Q: The target is a GntR C-terminal domain-containing protein from Burkholderiales, possibly just one domain of it. Its sequence is: MTSPAAYAQSYRFRVLIEPAGILEPTFRLDVNRIRVCREEQQALVDGAVYEVSPAQIFDANTRLHETIASCSGNAFILDSLRRLNRIRRLMEYRKAVDRDQALRRCKEHLTLVDLLLDGQLEQASDFMRVHLRDAAREKQGAARPGERTR

The starting binder is a nanobody: QVQLQESGGGLVQAGGSLRLSCAASGRTSTINTMGWFRQAPGKEREFVAAVYKDGITTYYADSVKGRFTISRDNAKNTVFLQMNSLKPEDTAVYYCAGSFLLFRLTSESQYSYWGKGTQVTVSS

Computed backbone of the complex, before any changes:
């Protein structure tokens, strides 16, 4: 569960399920909960991303993604993501974090939440897919020094 | 970048009251939750109280509920702990803490910013 292949598989799963969760027929945004997540991400963008622990960054980001999945109205989507994230936490524990990359992902989280709050579900789903693919390339890029992510 | 400074500690007789203050300075926009922890000699640091940046949502440890009140003045970036009906068991170093997180934060590992602490001694 801690191999580079497991990392890649975890992100491929997220790319399959998280954008699709936004498009579930039962999707209904919990505005209060997503705004709490937005406040945490805004604090990270304001500078906390350079000051707090990698574990705290992981927890805030995971809470955002799980909050979105919980809005799908499909308990299997949420439960599957939660189970994956427990495993991902073990893979991410003690890893150094690239704070500049983390900042970019946090800014993307703000954009994603704003699309959801505006009711732009198809755009939010597409944005989530790109966001997850970019994050996956950054993780895999650490295994090939000098390669640019796309 | 964030600095937290406690004040208001001291010696008080059992049954008395003290008011602690904690002023935040620097990049305070990164602080969503402020709270208090305490550490008695020979014991682990324990949660006392926390308040969200809304100034309304508060949490208390069971041991202080009803006796302590946390409050927050966002214009001054200051959090207060009003401690009433003090007991010798409340004797500890009290630490101000801050976090960018915004949920029920009762574990010290959830806080990123810490003051140096202020001593509270309650004599019998």
């Amino acid at each position: 569960m801690t191999s580079p292949a497991a990392y890649a598989q975890s992100y491929r799963f997220r790319v399959l399920i998280e954008p699709a969760g936004i498009l579930e027929p039962t999707f209904r945004l919990d505005v209060n909960r997503i705004r709490v997540c937005r406040e945490e991400q805004q604090a990270l963008v304001d500078g906390a991303v350079y000051e707090v622990s990698p574990a705290q960054i992981f927890d805030a980001n995971t809470r955002l993604h799980e909050t979105i999945a919980s809005c799908s109205g499909n308990a299997f989507i949420l439960d599957s993501l939660r189970r994956l994230n427990r495993i991902r936490r073990l893979m991410e524990y003690r890893k150094a974090v690239d704070r500049d990359q983390a900042l970019r992902r946090c800014k993307e989280h703000l954009t994603l939440v704003d699309l959801l709050l505006d009711g732009q579900l198809e755009q939010a789903s597409d944005f989530m897919r790109v966001h997850l693919r970019d994050a996956a390339r950054e993780k895999q890029g650490a295994a090939r020094p000098g390669e640019r992510t796309r | 970048q964030v600095q937290l400074q406690e004040s208001g500690g001291g010696l008080v007789q059992a049954g008395g009251s003290l008011r602690l203050s904690c002023a935040a300075s620097g990049r305070t926009s990164t602080i969503n939750t402020m709270g208090w922890f305490r550490q008695a000699p020979g014991k682990e640091r324990e949660f006392v109280a926390a308040v969200y940046k809304d100034g309304i949502t508060t949490y208390y440890a069971d041991s202080v509920k009803g006796r302590f009140t946390i409050s927050r003045d966002n214009a001054k970036n200051t959090v207060f702990l009003q401690m009433n009906s003090l007991k010798p068991e409340d004797t500890a170093v009290y630490y101000c803490a801050g976090s960018f997180l915004l949920f029920r934060l009762t574990s010290e590992s959830q806080y990123s910013y810490w003051g140096k602490g202020t001593q509270v001694t309650v004599s019998s």

Where do they meet?

A: The site is mostly helical. The target offers a nonpolar patch (Ala43, Leu44, Ala48, Val52, Ala60) among acidic residues (Glu39, Glu40, Asp46, Glu51, Asp59), along with Gln56 and Arg63. All structures and changes in binding here are predictions, not measurements. Numbering runs sequentially along each chain rather than following an antibody scheme.

Q: What do the binder replacements S29N and Q110K do?

A: Ser29 in CDR1 grazes target Ala43 and Asp46, and Gln110 in CDR3 grazes target Gln56. The variant ranks better and becomes the best design so far. Asn29 stays peripheral, while Lys110 forms a salt bridge with target Asp59. That charge pair probably helps, though neither replacement is tested alone.

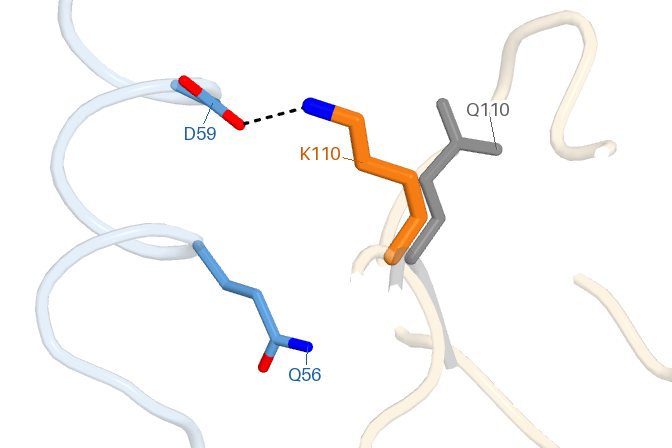
Q110K beside target Gln56 and Asp59, with the old side chain gray, the new one orange and target residues blue. These views use one predicted model apiece and draw its polar contacts as dashes; the text goes by what most predictions agree on, which may be fewer bonds.

Q: What about F103E?

A: Phe103 in CDR3 rests against target Arg63. The ranking is essentially unchanged, so phenylalanine stays. Glu103 keeps the contact and adds a salt bridge, whose benefit may be offset by the cost of taking the charges out of water.

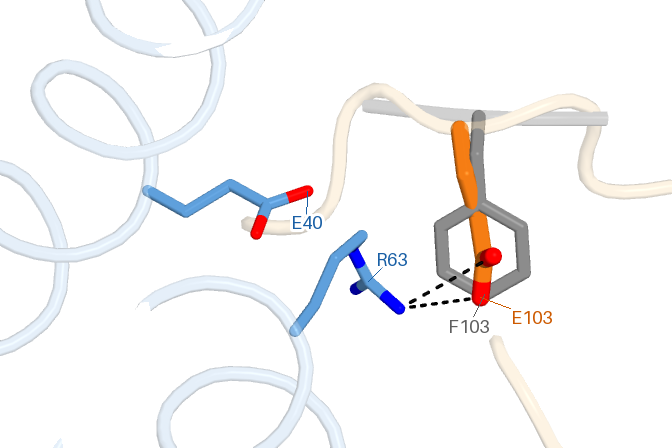
F103E with target Glu40 and Arg63.

Q: And R27E?

A: Arg27 in CDR1 pairs with target Glu51, lies against Gly47 and hydrogen-bonds to the Asp46 backbone. The replacement is predicted to destabilize the complex greatly and is dropped. Glu27 has no lasting contact, and the binder sits differently, plausibly because this acidic region repels it.

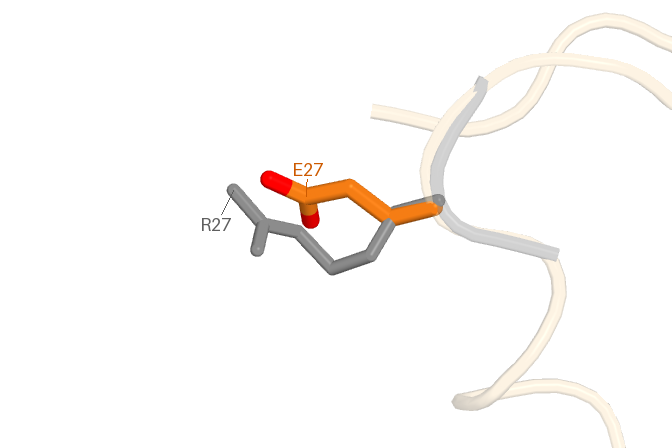
R27E, with the old binder laid onto the new pose.

Q: How do T30I and Y52R fare?

A: Thr30 in CDR1 touches target Ala43, Asp46 and Ala48, while binder Tyr52 in CDR2 has no consistent partner. The variant outperforms the best design so far in silico, and both replacements carry forward. Ile30 keeps the same neighbors and Arg52 brushes target Val36, although binder Lys53 loses its salt bridge to target Glu39. Isoleucine may suit the alanines, or arginine the acidic surface.

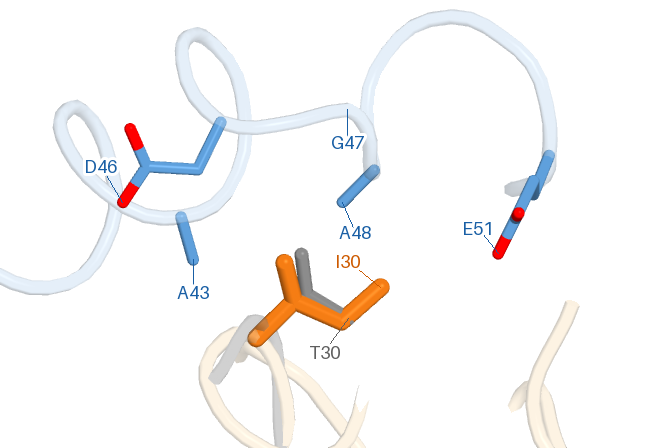
T30I among target Ala43, Asp46, Gly47, Ala48 and Glu51.

Q: What happens with I56G and F103I?

A: Binder Ile56 in CDR2 makes no regular contact, but Phe103 now reaches target Arg33, Val36, Cys37, Glu40 and Arg63. The pair is computed to be unfavorable and is set aside. Ile103 retains only Arg63, suggesting that the ring's breadth matters, though Gly56 could also loosen its loop.

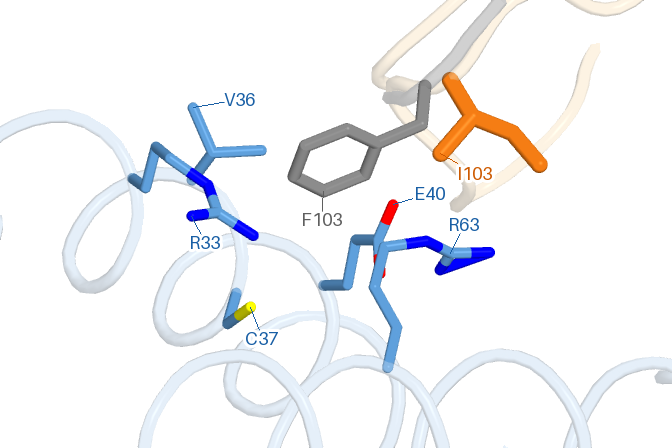
F103I with target Arg33, Val36, Cys37, Glu40 and Arg63.

Q: What does Y111R do?

A: Tyr111 in CDR3 hydrogen-bonds through its backbone to target Gln56. This variant ranks far worse, so tyrosine stays. The binder can no longer be placed reliably. A backbone bond alone doesn't explain that; perhaps the ring supports the loop's shape.

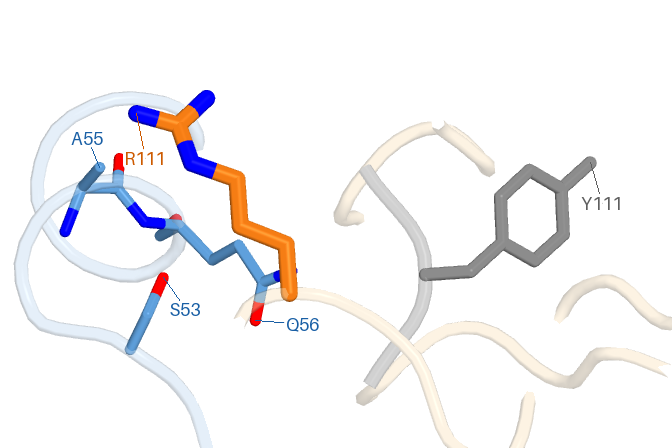
Y111R laid onto the earlier design's pose, near target Ser53, Ala55 and Gln56.

Q: What about R52Y with K110Q?

A: Binder Arg52 skims target Val36, and Lys110 pairs with target Asp59 while lying near the like-charged Arg63. Restoring both starting residues underperforms in silico and is not adopted. Tyr52 finds no stable partner, and Gln110 only grazes target Gln56. The lost salt bridge is a likely cause, but either positive charge could matter.

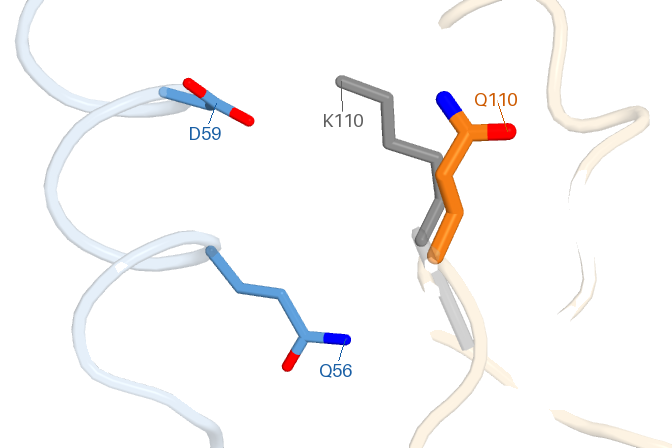
K110Q beside target Gln56 and Asp59.

Q: And F100W with S109E?

A: Both are in CDR3. Phe100 nestles among target Glu40, Ala43, Leu44, Ala48, Val52, Gln56 and Ala60, and the Ser109 backbone bonds to Gln56. The pair is computed to be highly unfavorable and is discarded. No dependable arrangement emerges. Tryptophan may be too bulky for the patch, or glutamate may be repelled by the acidic site.

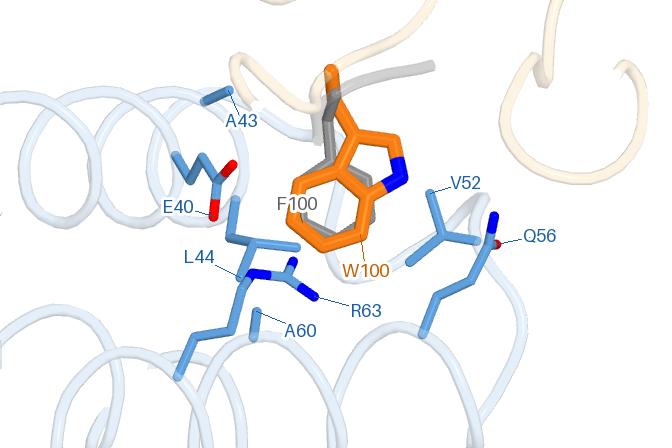
F100W with target Glu40, Ala43, Leu44, Val52, Gln56, Ala60 and Arg63.

Q: How about L102Y and S109L?

A: Leu102 in CDR3 lies against target Val36, Glu39 and Glu40, with a backbone bond to Glu40, and Ser109 has its bond to target Gln56. The variant ranks worse and is dropped. Both new residues preserve those contacts, but binder Phe103 loses target Val36, Cys37 and Glu40. The larger Tyr102 may displace its neighbor.

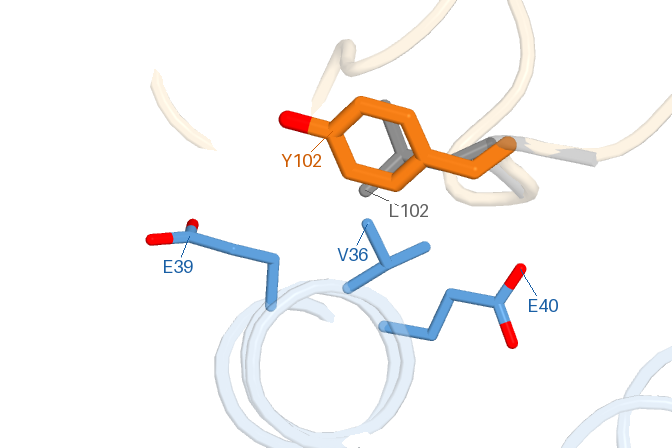
L102Y against target Val36, Glu39 and Glu40.

Q: What comes of L102M and S112T?

A: Leu102 has the contacts just described, while Ser112 in CDR3 touches target Val52 and hydrogen-bonds to Gln56. The result is about level with the best design so far, which stands. Both replacements keep these interactions, and binder Lys53 regains its salt bridge to target Glu39. Similar side chains seem tolerated, and added contacts need not raise the ranking.

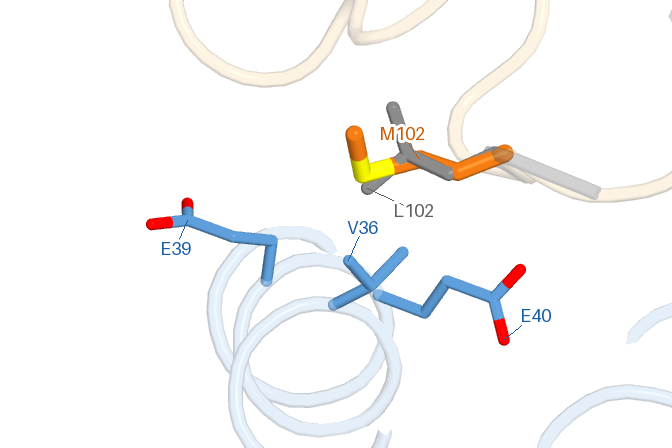
L102M against target Val36, Glu39 and Glu40.

Q: What about F100I with F103E?

A: Phe100 covers the target's nonpolar patch, and Phe103 spans its surface between Arg33 and Arg63. Together the replacements are predicted to destabilize the complex severely, and neither is kept. Ile100 reaches only target Ala43, Leu44 and Val52, while Glu103 meets only Arg63, forming a salt bridge. The earlier neutral result for F103E points toward F100I, but Phe103 had less contact to lose then.

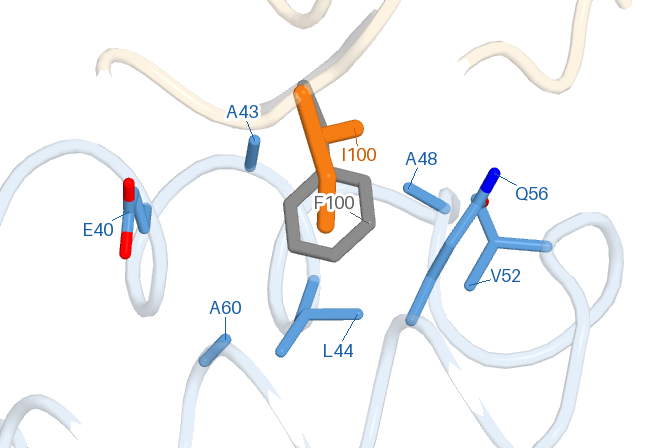
F100I among target Glu40, Ala43, Leu44, Ala48, Val52, Gln56 and Ala60.

Q: And L102H with S109Y?

A: Leu102 sits on target Val36, Glu39 and Glu40, and Ser109 bonds to target Gln56. This variant underperforms in silico and is left behind. His102 adds a hydrogen bond to target Glu39, but binder Phe103 loses target Cys37, and binder Tyr111 loses its bond to Gln56. Either new ring might disturb how CDR3 sits.

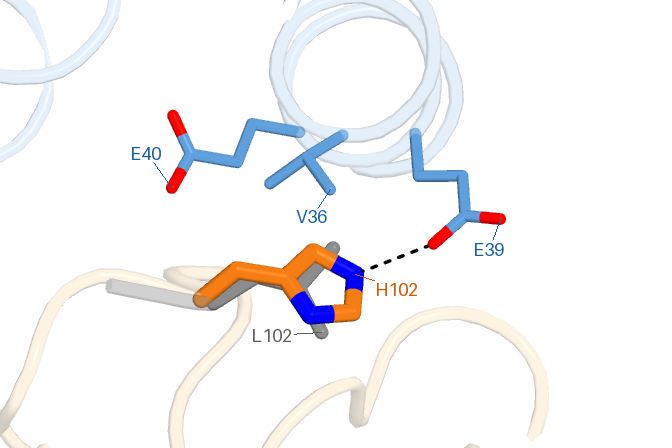
L102H beside target Val36, Glu39 and Glu40.

Q: What do N32H and Y113R do?

A: Asn32 in CDR1 hydrogen-bonds to the backbone of target Glu39. Tyr113 in CDR3 leans on target Glu51 and hydrogen-bonds to it. The variant ranks far worse and is rejected. Its placement is too uncertain to read contacts from. Either original bond may depend on a precise fit, which a positive charge near Glu51 would not necessarily replace.

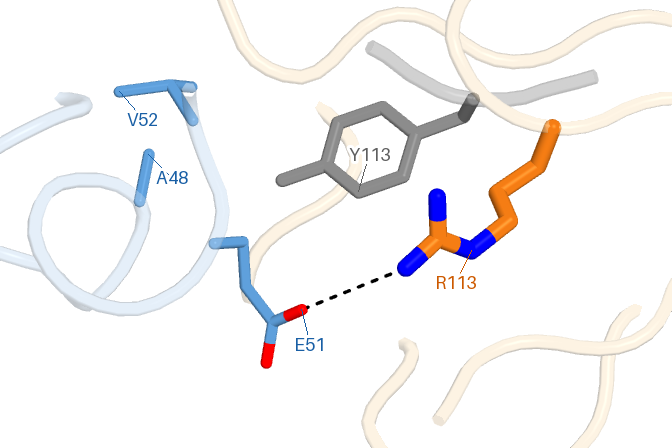
Y113R with target Ala48, Glu51 and Val52.

Q: How do L102N and F103I fare?

A: The original neighbors share target Val36 and Glu40, with Leu102 also on Glu39 and Phe103 on Arg33, Cys37 and Arg63. The change is computed to be unfavorable, so both stay. Asn102 hydrogen-bonds to target Glu39 but packs less, Ile103 touches only target Arg63, and binder Arg27 loses its salt bridge. Reduced nonpolar coverage probably outweighs the new bond.

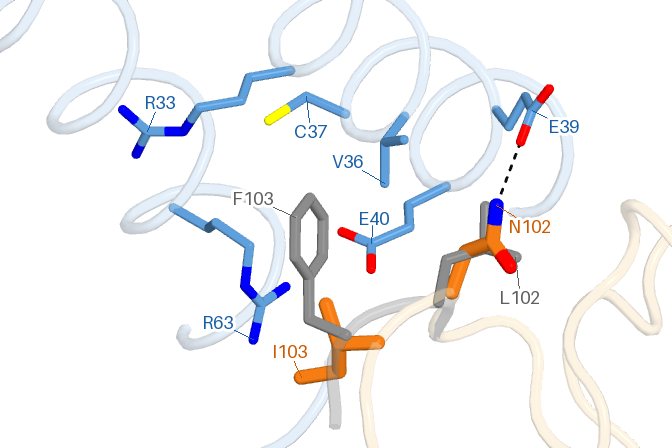
L102N and F103I with target Arg33, Val36, Cys37, Glu39, Glu40 and Arg63.

Q: What about R104G?

A: Arg104 in CDR3 has no persistent contact with the target. The replacement is predicted to stabilize the complex and carries forward. Gly104 has no partner either, while binder Leu101 gains target Gln56 and Phe103 loses target Cys37. These shifts don't explain the gain; glycine may let the loop settle more easily.

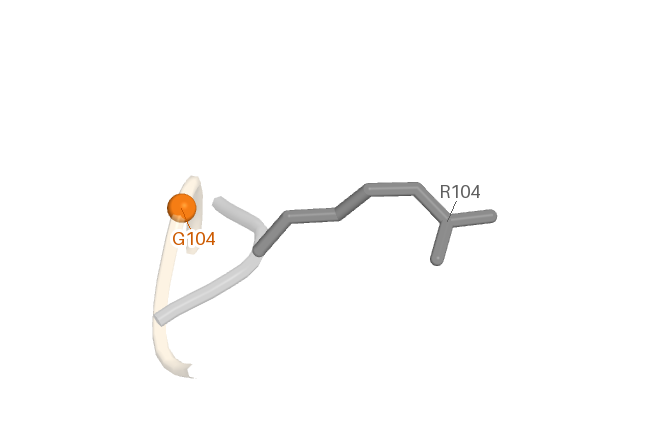
R104G in the binder's CDR3.

Q: And N32L with Y113V?

A: Asn32 bonds to the target's Glu39 backbone, and Tyr113 to its Glu51. The variant underperforms by a wide margin in silico and is not kept. Leu32 touches target Glu39 and Ala43 without the hydrogen bond, Val113 loses steady contact, and binder Ser112 loses its bond to target Gln56. The missing polar interactions are the likely cause, though the two replacements cannot be separated.

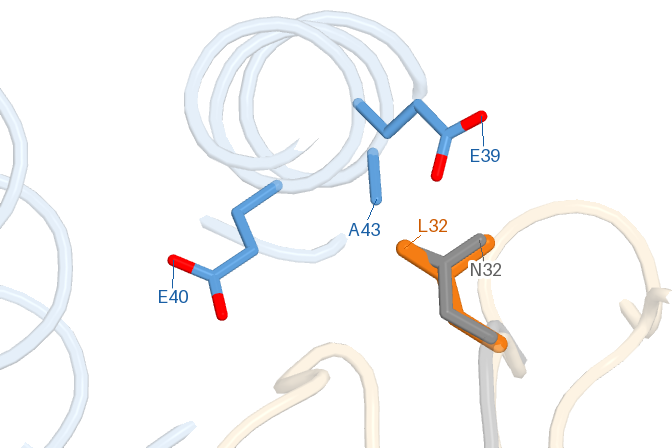
N32L near target Glu39, Glu40 and Ala43.

Q: Which design is best overall?

A: The one carrying S29N, T30I, Y52R, R104G and Q110K. It ranks far better than the start, and its interface is predicted with confidence. Its sequence is: QVQLQESGGGLVQAGGSLRLSCAASGRTNIINTMGWFRQAPGKEREFVAAVRKDGITTYYADSVKGRFTISRDNAKNTVFLQMNSLKPEDTAVYYCAGSFLLFGLTSESKYSYWGKGTQVTVSS

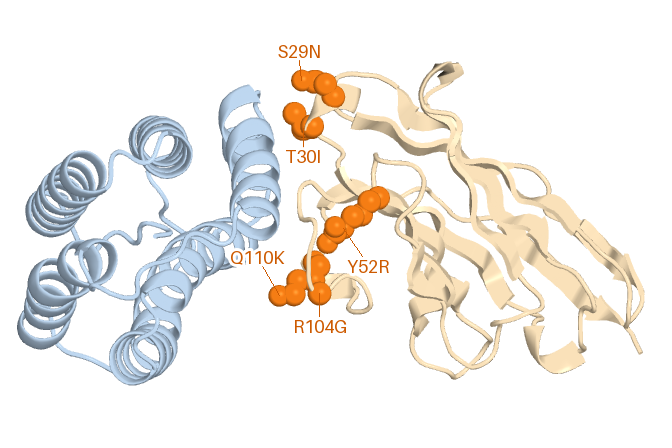
The final complex, with the target pale blue, the binder pale orange and side chains that differ from the start as orange spheres.

Q: What does this target want from a binder?

A: The predictions favor a nonpolar CDR3 core: binder Phe100 on the target patch around Leu44, Leu101 beside it, leucine or perhaps methionine at 102, and Phe103 reaching from target Val36 to Arg63. Around that core, they favor binder Arg27 and Lys110 paired with target Glu51 and Asp59, and hydrogen bonds from binder Asn32 and Tyr113. Target Gln56 is held by the backbones of binder Ser109 and Tyr111 and a small hydroxyl side chain at 112. Glycine is favored at binder position 104, while Ile30 and Arg52 show their benefit only as a pair.

They disfavor glutamate at binder position 27 and arginine at 111. With less certainty, because the replacements come in pairs, they also disfavor resizing Phe100, aromatic or polar residues at 102, isoleucine at 103, larger residues at 109, and replacing Asn32 and Tyr113 together.